The target here is an EVE domain-containing protein from bacteria, a small domain of a family best known for recognizing modified bases in nucleic acids. The chain shown may be only one domain of the full protein.

Target sequence: MTNYWLFQGNPKYYRILDAIRDLDTIPWRVTRYSKDIAVGDGVLVWMAGEKAGIYAIAEVAEPVQALTELADKDYWLDPSKAGSKLHVKIRCLRRLLGQPLRRSELLYDRVLSNLPVIRAPGINYKITLEEWQRVHQLKG

The site is a mixed surface. Strand residues Y4, G40, I57, E59, R91, L93 and R94 form its middle, helix residues L129, W132, Q133 and H136 flank them, and loop residues T2, V39, A61, E62 and P63 complete the edge. It therefore offers greasy patches (I57, L93, L129, W132) next to charged groups of both signs (E59 against R91 and R94).

The binder is a nanobody, a single antibody domain that reaches its target mainly through three loops, CDR1 to CDR3. Both chains are numbered sequentially, not by an antibody scheme.

Starting binder: DVQLQASGGGSVQAGGSLRLSCVASQNISNFYTLGWYRQVPGSQRERVALITGSSLDYAGSVEGRFTISRDNAKNSIYLQMNNLKPEDSAVYYCRAMGPEAYWGQGTQVTVSS

This is the structural model for those sequences.
Amino acid sequence: MTNYWLFQGNPKYYRILDAIRDLDTIPWRVTRYSKDIAVGDGVLVWMAGEKAGIYAIAEVAEPVQALTELADKDYWLDPSKAGSKLHVKIRCLRRLLGQPLRRSELLYDRVLSNLPVIRAPGINYKITLEEWQRVHQLKG
Amino acid sequence: DVQLQASGGGSVQAGGSLRLSCVASQNISNFYTLGWYRQVPGSQRERVALITGSSLDYAGSVEGRFTISRDNAKNSIYLQMNNLKPEDSAVYYCRAMGPEAYWGQGTQVTVSS
Repeated sequence: MTNYWLFQGNPKYYRILDAIRDLDTIPWRVTRYSKDIAVGDGVLVWMAGEKAGIYAIAEVAEPVQALTELADKDYWLDPSKAGSKLHVKIRCLRRLLGQPLRRSELLYDRVLSNLPVIRAPGINYKITLEEWQRVHQLKG
Repeated sequence: DVQLQASGGGSVQAGGSLRLSCVASQNISNFYTLGWYRQVPGSQRERVALITGSSLDYAGSVEGRFTISRDNAKNSIYLQMNNLKPEDSAVYYCRAMGPEAYWGQGTQVTVSS
């Protein structure tokens, strides 16, 4: 069974768009669901802030693990956030950098207005198959 | 729904070869990632080889020995496995990822020393 996730990053602390552009895999911090996130699961990549929205479609590339060194350390504006915390590596499948699905548009979508990231702060969210499929319908 | 039927597994001695096939019930061009994962009991599935668009991606442990390919006309994905090692023994699953995500049922590969 495949689960679907949404991972949120904050551009105040991490250069998310540059990471999506440049990296084959991105280590993403895991604060919830560490026992449920599995290789091959789908991941929507959300950027917070004024230009909030979905900027990549990805999948879990490697298991959740504690990392002492991060391949993306140069993308952190505050490297003291790196360390031995749990991370999961995700691999971008589609980069949406030129045409993201913006929060302002998603608020009016019957399905995606329900994404938990719209209502609550966090890093890792579980999402539904319907929400995953809706993103693909909108991006055609 | 899409069905993925994997076949071609079996038992082989180390150094041998096998060719895995995975046939989809719909056009595989509808997916942007196609490939193969493998799993030994007690572990999570691990990536073996993926096609994303025109890019090929191999796990380091199989690079140079395994070749992934696709045939859109036959809705099929293949994995040519050469110079097999006992550590390649696993259930091999084909994978299609797009608007929906599908796993095949798997095919057993057993490599004896």

Everything said below about binding is a computed prediction, and the structures are models too; nothing here has been measured. Each step tries a change on the running best, which at first is the starting binder.

The first step makes two changes at once, Y32H + M97S. In the binder, Y32 sits in CDR1, lies against the target's L93, R94 and H136, and hydrogen-bonds to H136. M97, in CDR3, rests on W132. Should the binder carry Y32H + M97S, its affinity for the target is predicted to fall, and by a large margin, so the starting binder stays the running best. The model finds no dependable placement for either new side chain. Both replacements are more polar, which probably suits the greasy parts of this site poorly, but the pair can't be split into separate effects.

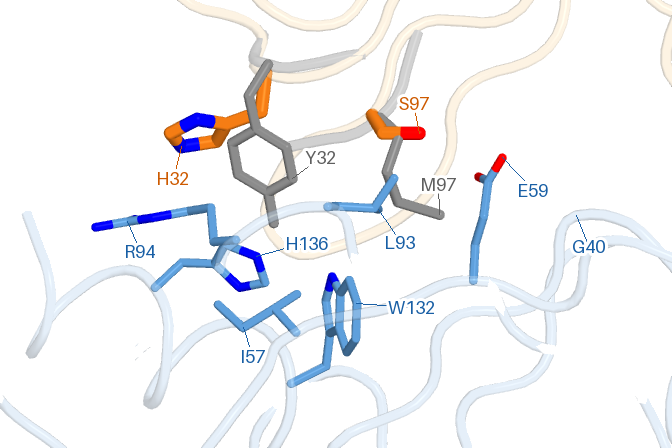
Close-up of Y32H + M97S laid onto the earlier design's pose, old side chains gray, new ones orange, and target residues G40, I57, E59, L93, R94, W132 and H136 blue. Here and below, any dashes link polar atoms that lie close in one sampled model; some don't hold up in repeat predictions, and the text doesn't count them.

The next step is R95Q, in CDR3. The binder's R95 hydrogen-bonds to T2 and to the backbone of G40, and lies against G40. R95Q, when placed in the running best, is predicted to shift binding unfavorably, and strongly; the change is dropped. No reliable contacts can be read for Q95. Glutamine can still hydrogen-bond, but it has lost arginine's positive charge, and that loss is the likeliest reason.

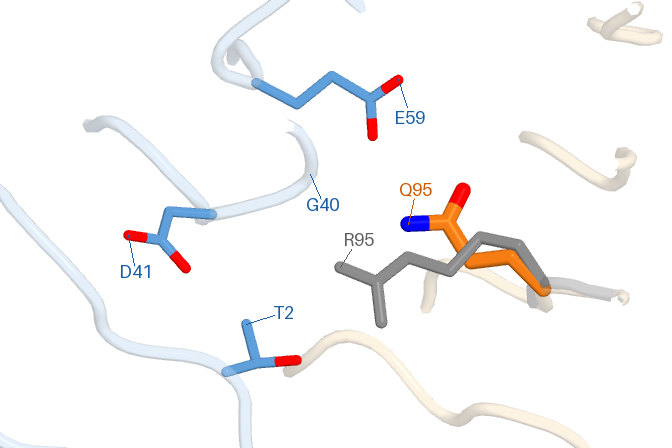
Close-up of R95Q laid onto the earlier design's pose, with target residues T2, G40, D41 and E59.

A101L follows, also in CDR3, where the small A101 of the binder touches the target's T2. Carrying A101L, the binder is expected to attach to the target with about equal firmness, and the running best is unchanged. L101 reaches T2, Y4 and W132, while the binder's R47 now meets R91 and its M97 meets E59 and L93. The added contact brings no predicted gain, and the contacts don't say why.

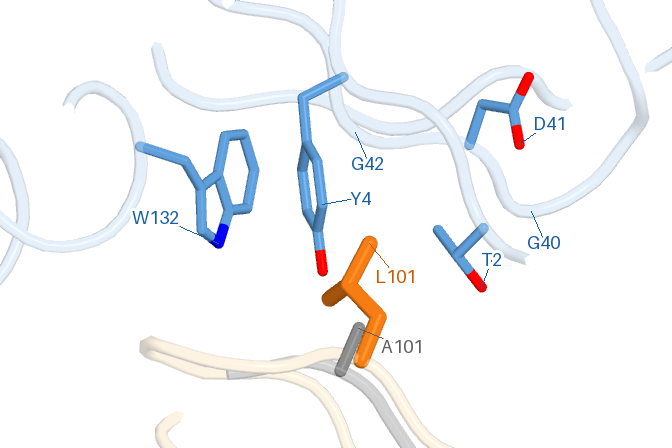
Close-up of A101L, with target residues T2, Y4, G40, D41, G42 and W132.

Next is E100Q, which swaps a negatively charged CDR3 side chain for a neutral one of nearly the same size. The binder's E100 hydrogen-bonds to Q133 and lies against it. The modelled binding outlook for E100Q is positive, by a plain margin, and the change is carried forward. Q100 now rests on L129 instead, and the bond to Q133 is gone. On contacts alone this looks like a trade, so they don't really explain the gain.

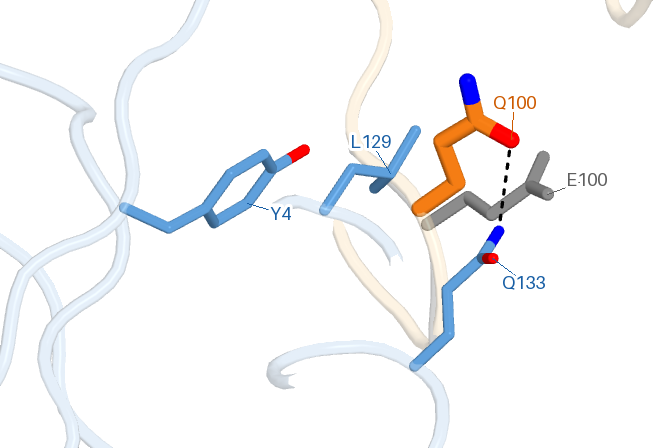
Close-up of E100Q, with target residues Y4, L129 and Q133.

L50R turns to CDR2. The binder's L50 is close to the target's E59 and R91 but makes only slight contact with them. If L50R is made, predicted binding to the target is likely to be far poorer, and the running best keeps its leucine. The model can't place R50 with any certainty. The site does hold an acid, E59, but it also holds R91, and a second positive charge beside that arginine is probably repelled.

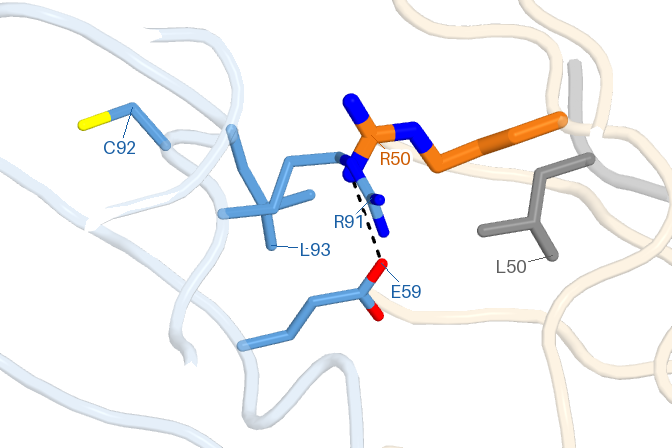
Close-up of L50R, with target residues E59, R91, C92 and L93.

Y32F returns to CDR1, this time as a single change. It removes only the hydroxyl of Y32, the binder residue that touches L93, R94 and H136 and hydrogen-bonds to H136. Should the binder carry Y32F, its affinity for the target is predicted to hold about steady, so the change isn't kept. F32 stays against R94 and H136 but loses the hydrogen bond and the contact with L93. The tyrosine's hydrogen bond seems to add little.

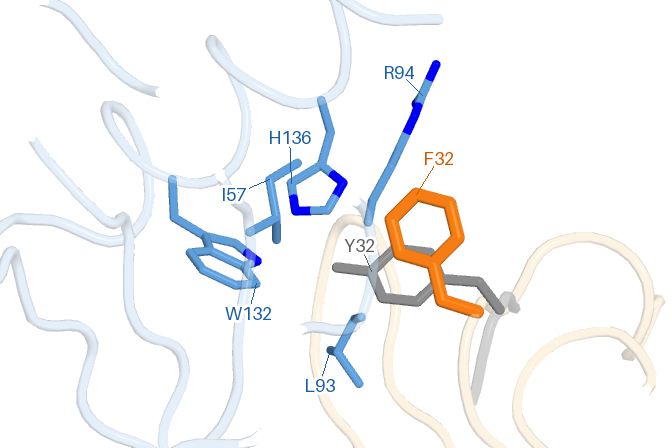
Close-up of Y32F, with target residues I57, L93, R94, W132 and H136.

Y32L tries the same position with a smaller side chain that is greasy but not aromatic. It starts from the same tyrosine contacts with L93, R94 and H136. Y32L, when placed in the running best, is predicted to shift binding favorably, and by a large margin; it is carried forward. L32 lies against L93 and R94, and the binder's T33 and T52 now touch L93 as well, though the backbone of P99 loses its hydrogen bond to W132. A compact aliphatic side chain probably suits the patch around L93 better than a ring does.

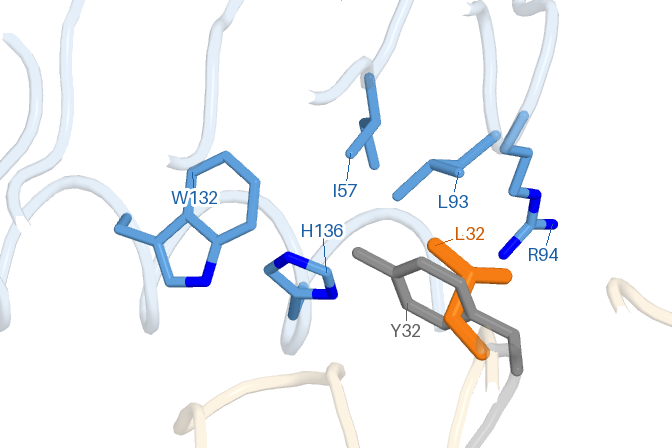
Close-up of Y32L, with target residues I57, L93, R94, W132 and H136.

The following step pairs two CDR3 changes, R95T + P99Y. The binder's R95 hydrogen-bonds to T2 and to the backbone of G40, and its P99 rests on H136. Carrying R95T + P99Y, the binder is expected to attach to the target far less firmly, and neither change is kept. Neither new side chain gets a trustworthy position. R95T removes a positive charge, as R95Q did, which may be part of the cause, but the share due to P99Y is unknown.

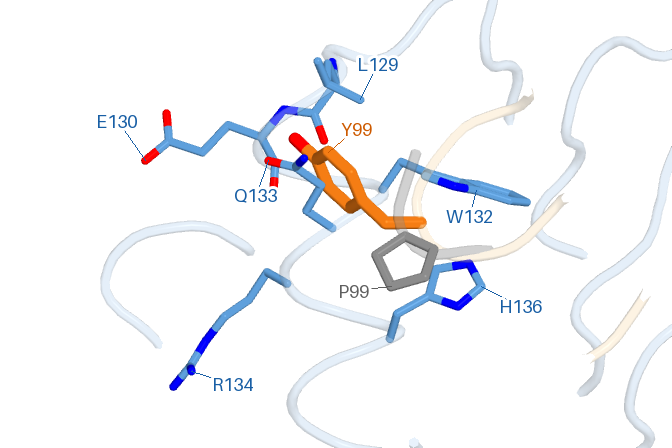
Close-up of P99Y laid onto the earlier design's pose, with target residues L129, E130, W132, Q133, R134 and H136.

T33S + M97L is another pair, one change in CDR1 and one in CDR3. The binder's T33 touches L93, and its M97 rests on W132. The predicted binding outlook for T33S + M97L is positive, by a plain margin, and both are carried forward. S33 keeps its contact with L93 and gains a hydrogen bond to E59, while L97 stays on W132. Elsewhere, R95 exchanges its bond to T2 for a salt bridge with E59, and W103 bonds to T2. The new polar contacts to E59 may help, but the two changes can't be credited separately.

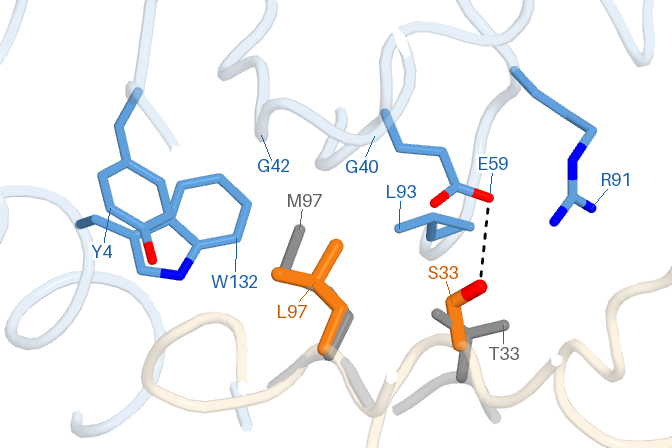
Close-up of T33S + M97L, with target residues Y4, G40, G42, E59, R91, L93 and W132.

L97K then tests the new leucine, which lies against the target's W132, by giving it a long, charged replacement. If L97K is made, binding to the target is likely to be far poorer, by prediction, and L97 stays. The model settles on no clear position for K97. Here the change stands alone, so the inference is cleaner: a charged side chain is probably a poor substitute for a greasy one against W132.

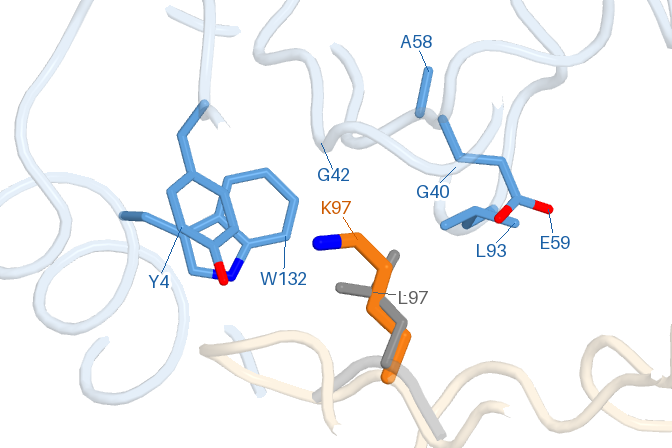
Close-up of L97K laid onto the earlier design's pose, with target residues Y4, G40, G42, A58, E59, L93 and W132.

R95K keeps the charge at position 95 but changes the group that carries it. In the running best, the binder's R95 hydrogen-bonds to the backbone of G40 and forms a salt bridge with E59. Should the binder carry R95K, its affinity for the target is predicted to hold about steady, and the arginine remains. K95 keeps both interactions and also lies against G40, although T52 loses its hydrogen bond to R91. Positive charge is probably what matters most here.

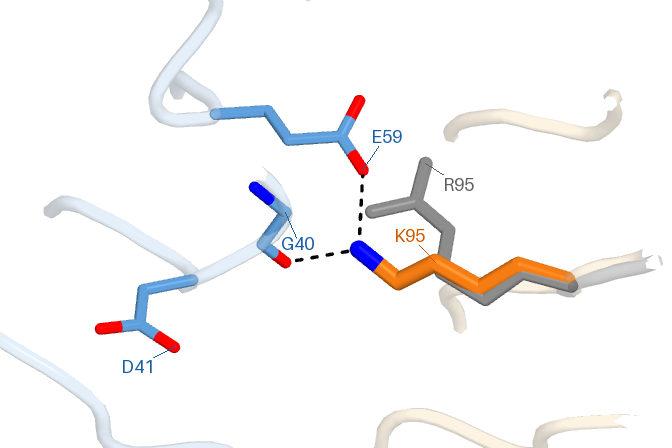
Close-up of R95K, with target residues G40, D41 and E59.

L32I swaps one aliphatic side chain for another of the same size in CDR1. The binder's L32 now touches I57, L93 and H136. L32I, when placed in the running best, is predicted to leave binding about where it was, so the leucine stays. I32 keeps I57 and L93 and meets R94 instead of H136. The two side chains are alike in size and greasiness, which is likely why they score alike.

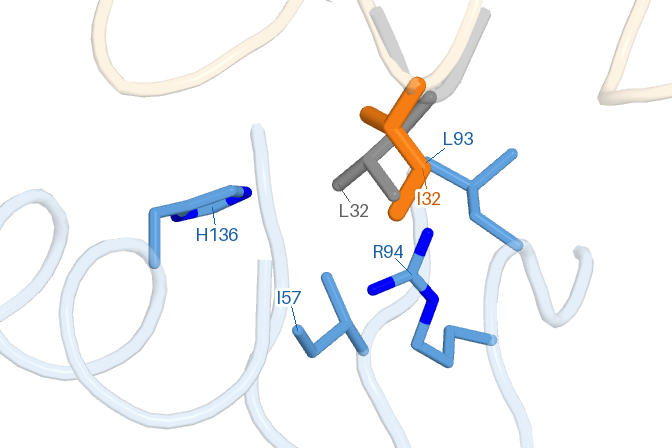
Close-up of L32I, with target residues I57, L93, R94 and H136.

L50Y revisits CDR2 with a large aromatic side chain. The binder's L50 lies against R91. Carrying L50Y, the binder is expected to attach to the target less firmly, by a plain margin, and the change is dropped. Y50 touches both E59 and R91 and hydrogen-bonds to E59, yet the binder's T52 loses its hydrogen bond to R91. The larger side chain may disturb its neighbors more than its own contacts repay.

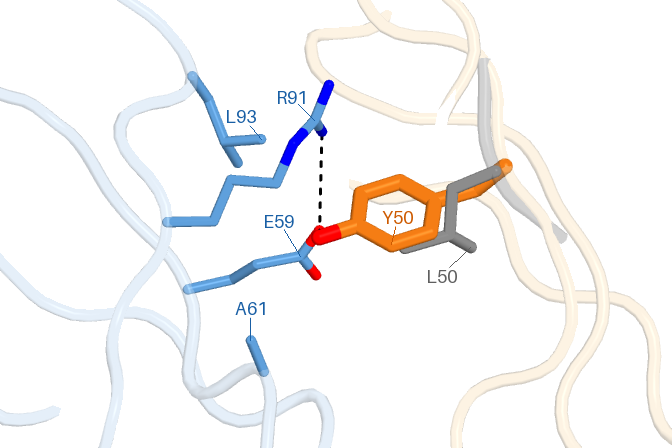
Close-up of L50Y, with target residues E59, A61, R91 and L93.

Q100E puts the original glutamate back into the improved binder. Q100 now rests on L129 and also hydrogen-bonds to Q133. The modelled binding outlook for Q100E is neutral, and the glutamine stays. E100 keeps L129 but loses the bond to Q133. The earlier preference for glutamine doesn't show in this context, and the contacts don't explain the difference.

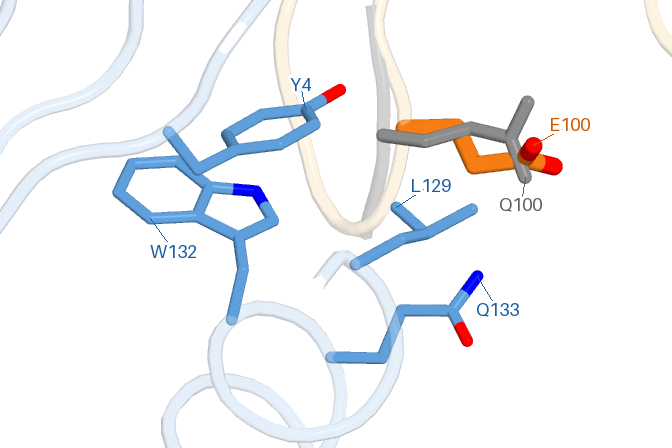
Close-up of Q100E, with target residues Y4, L129, W132 and Q133.

N30G changes a CDR1 residue with no steady contact to the target. If N30G is made, predicted binding is likely to be comparable, and the asparagine stays. G30 makes no steady contact either, though L50 loses its touch on R91. A position this detached probably has little direct say in binding.

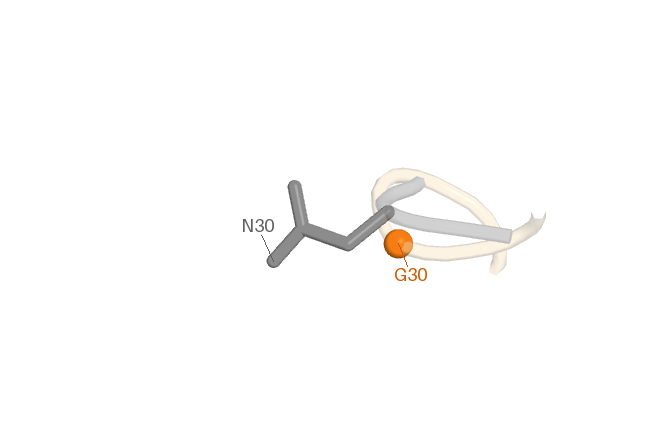
Close-up of N30G, with no target residue close enough to be drawn.

The overall best is therefore the binder carrying Y32L, T33S, M97L and E100Q, predicted to bind far better than the starting one.

Final binder: DVQLQASGGGSVQAGGSLRLSCVASQNISNFLSLGWYRQVPGSQRERVALITGSSLDYAGSVEGRFTISRDNAKNSIYLQMNNLKPEDSAVYYCRALGPQAYWGQGTQVTVSS

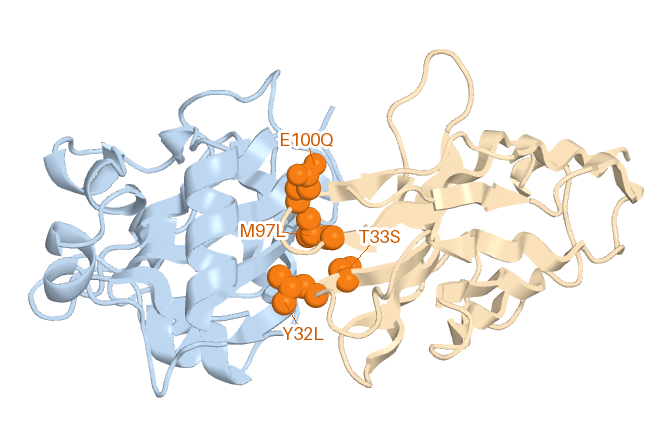
The whole final complex, target pale blue and binder pale orange, with the side chains that differ from the start shown as orange spheres.

What this target wants, as far as the predictions go, is grease and charge, each in its place. At position 32 they favor leucine or isoleucine against I57 and L93, over tyrosine or phenylalanine. At 97 they favor a greasy side chain on W132 and disfavor lysine; leucine's edge over methionine is unproven, since it came with T33S. At 95 they favor a positive charge near E59 and G40, with arginine and lysine about equal and glutamine much worse. At 50, beside R91, they favor leucine over tyrosine and, above all, over arginine.

Other positions are looser. Glutamine at 100 beats glutamate in the early binder but only matches it later, while 101 and 30 tolerate the single changes tried. S33 bonds to E59, but its own worth is untested, as is that of P99. Y37, T52 and D57 also hold polar contacts in the final model, to E59 or R91, and were never varied, so keeping them is caution rather than a tested lesson. The changes to avoid are a charge against W132, a positive charge beside R91, and the loss of the positive charge at 95.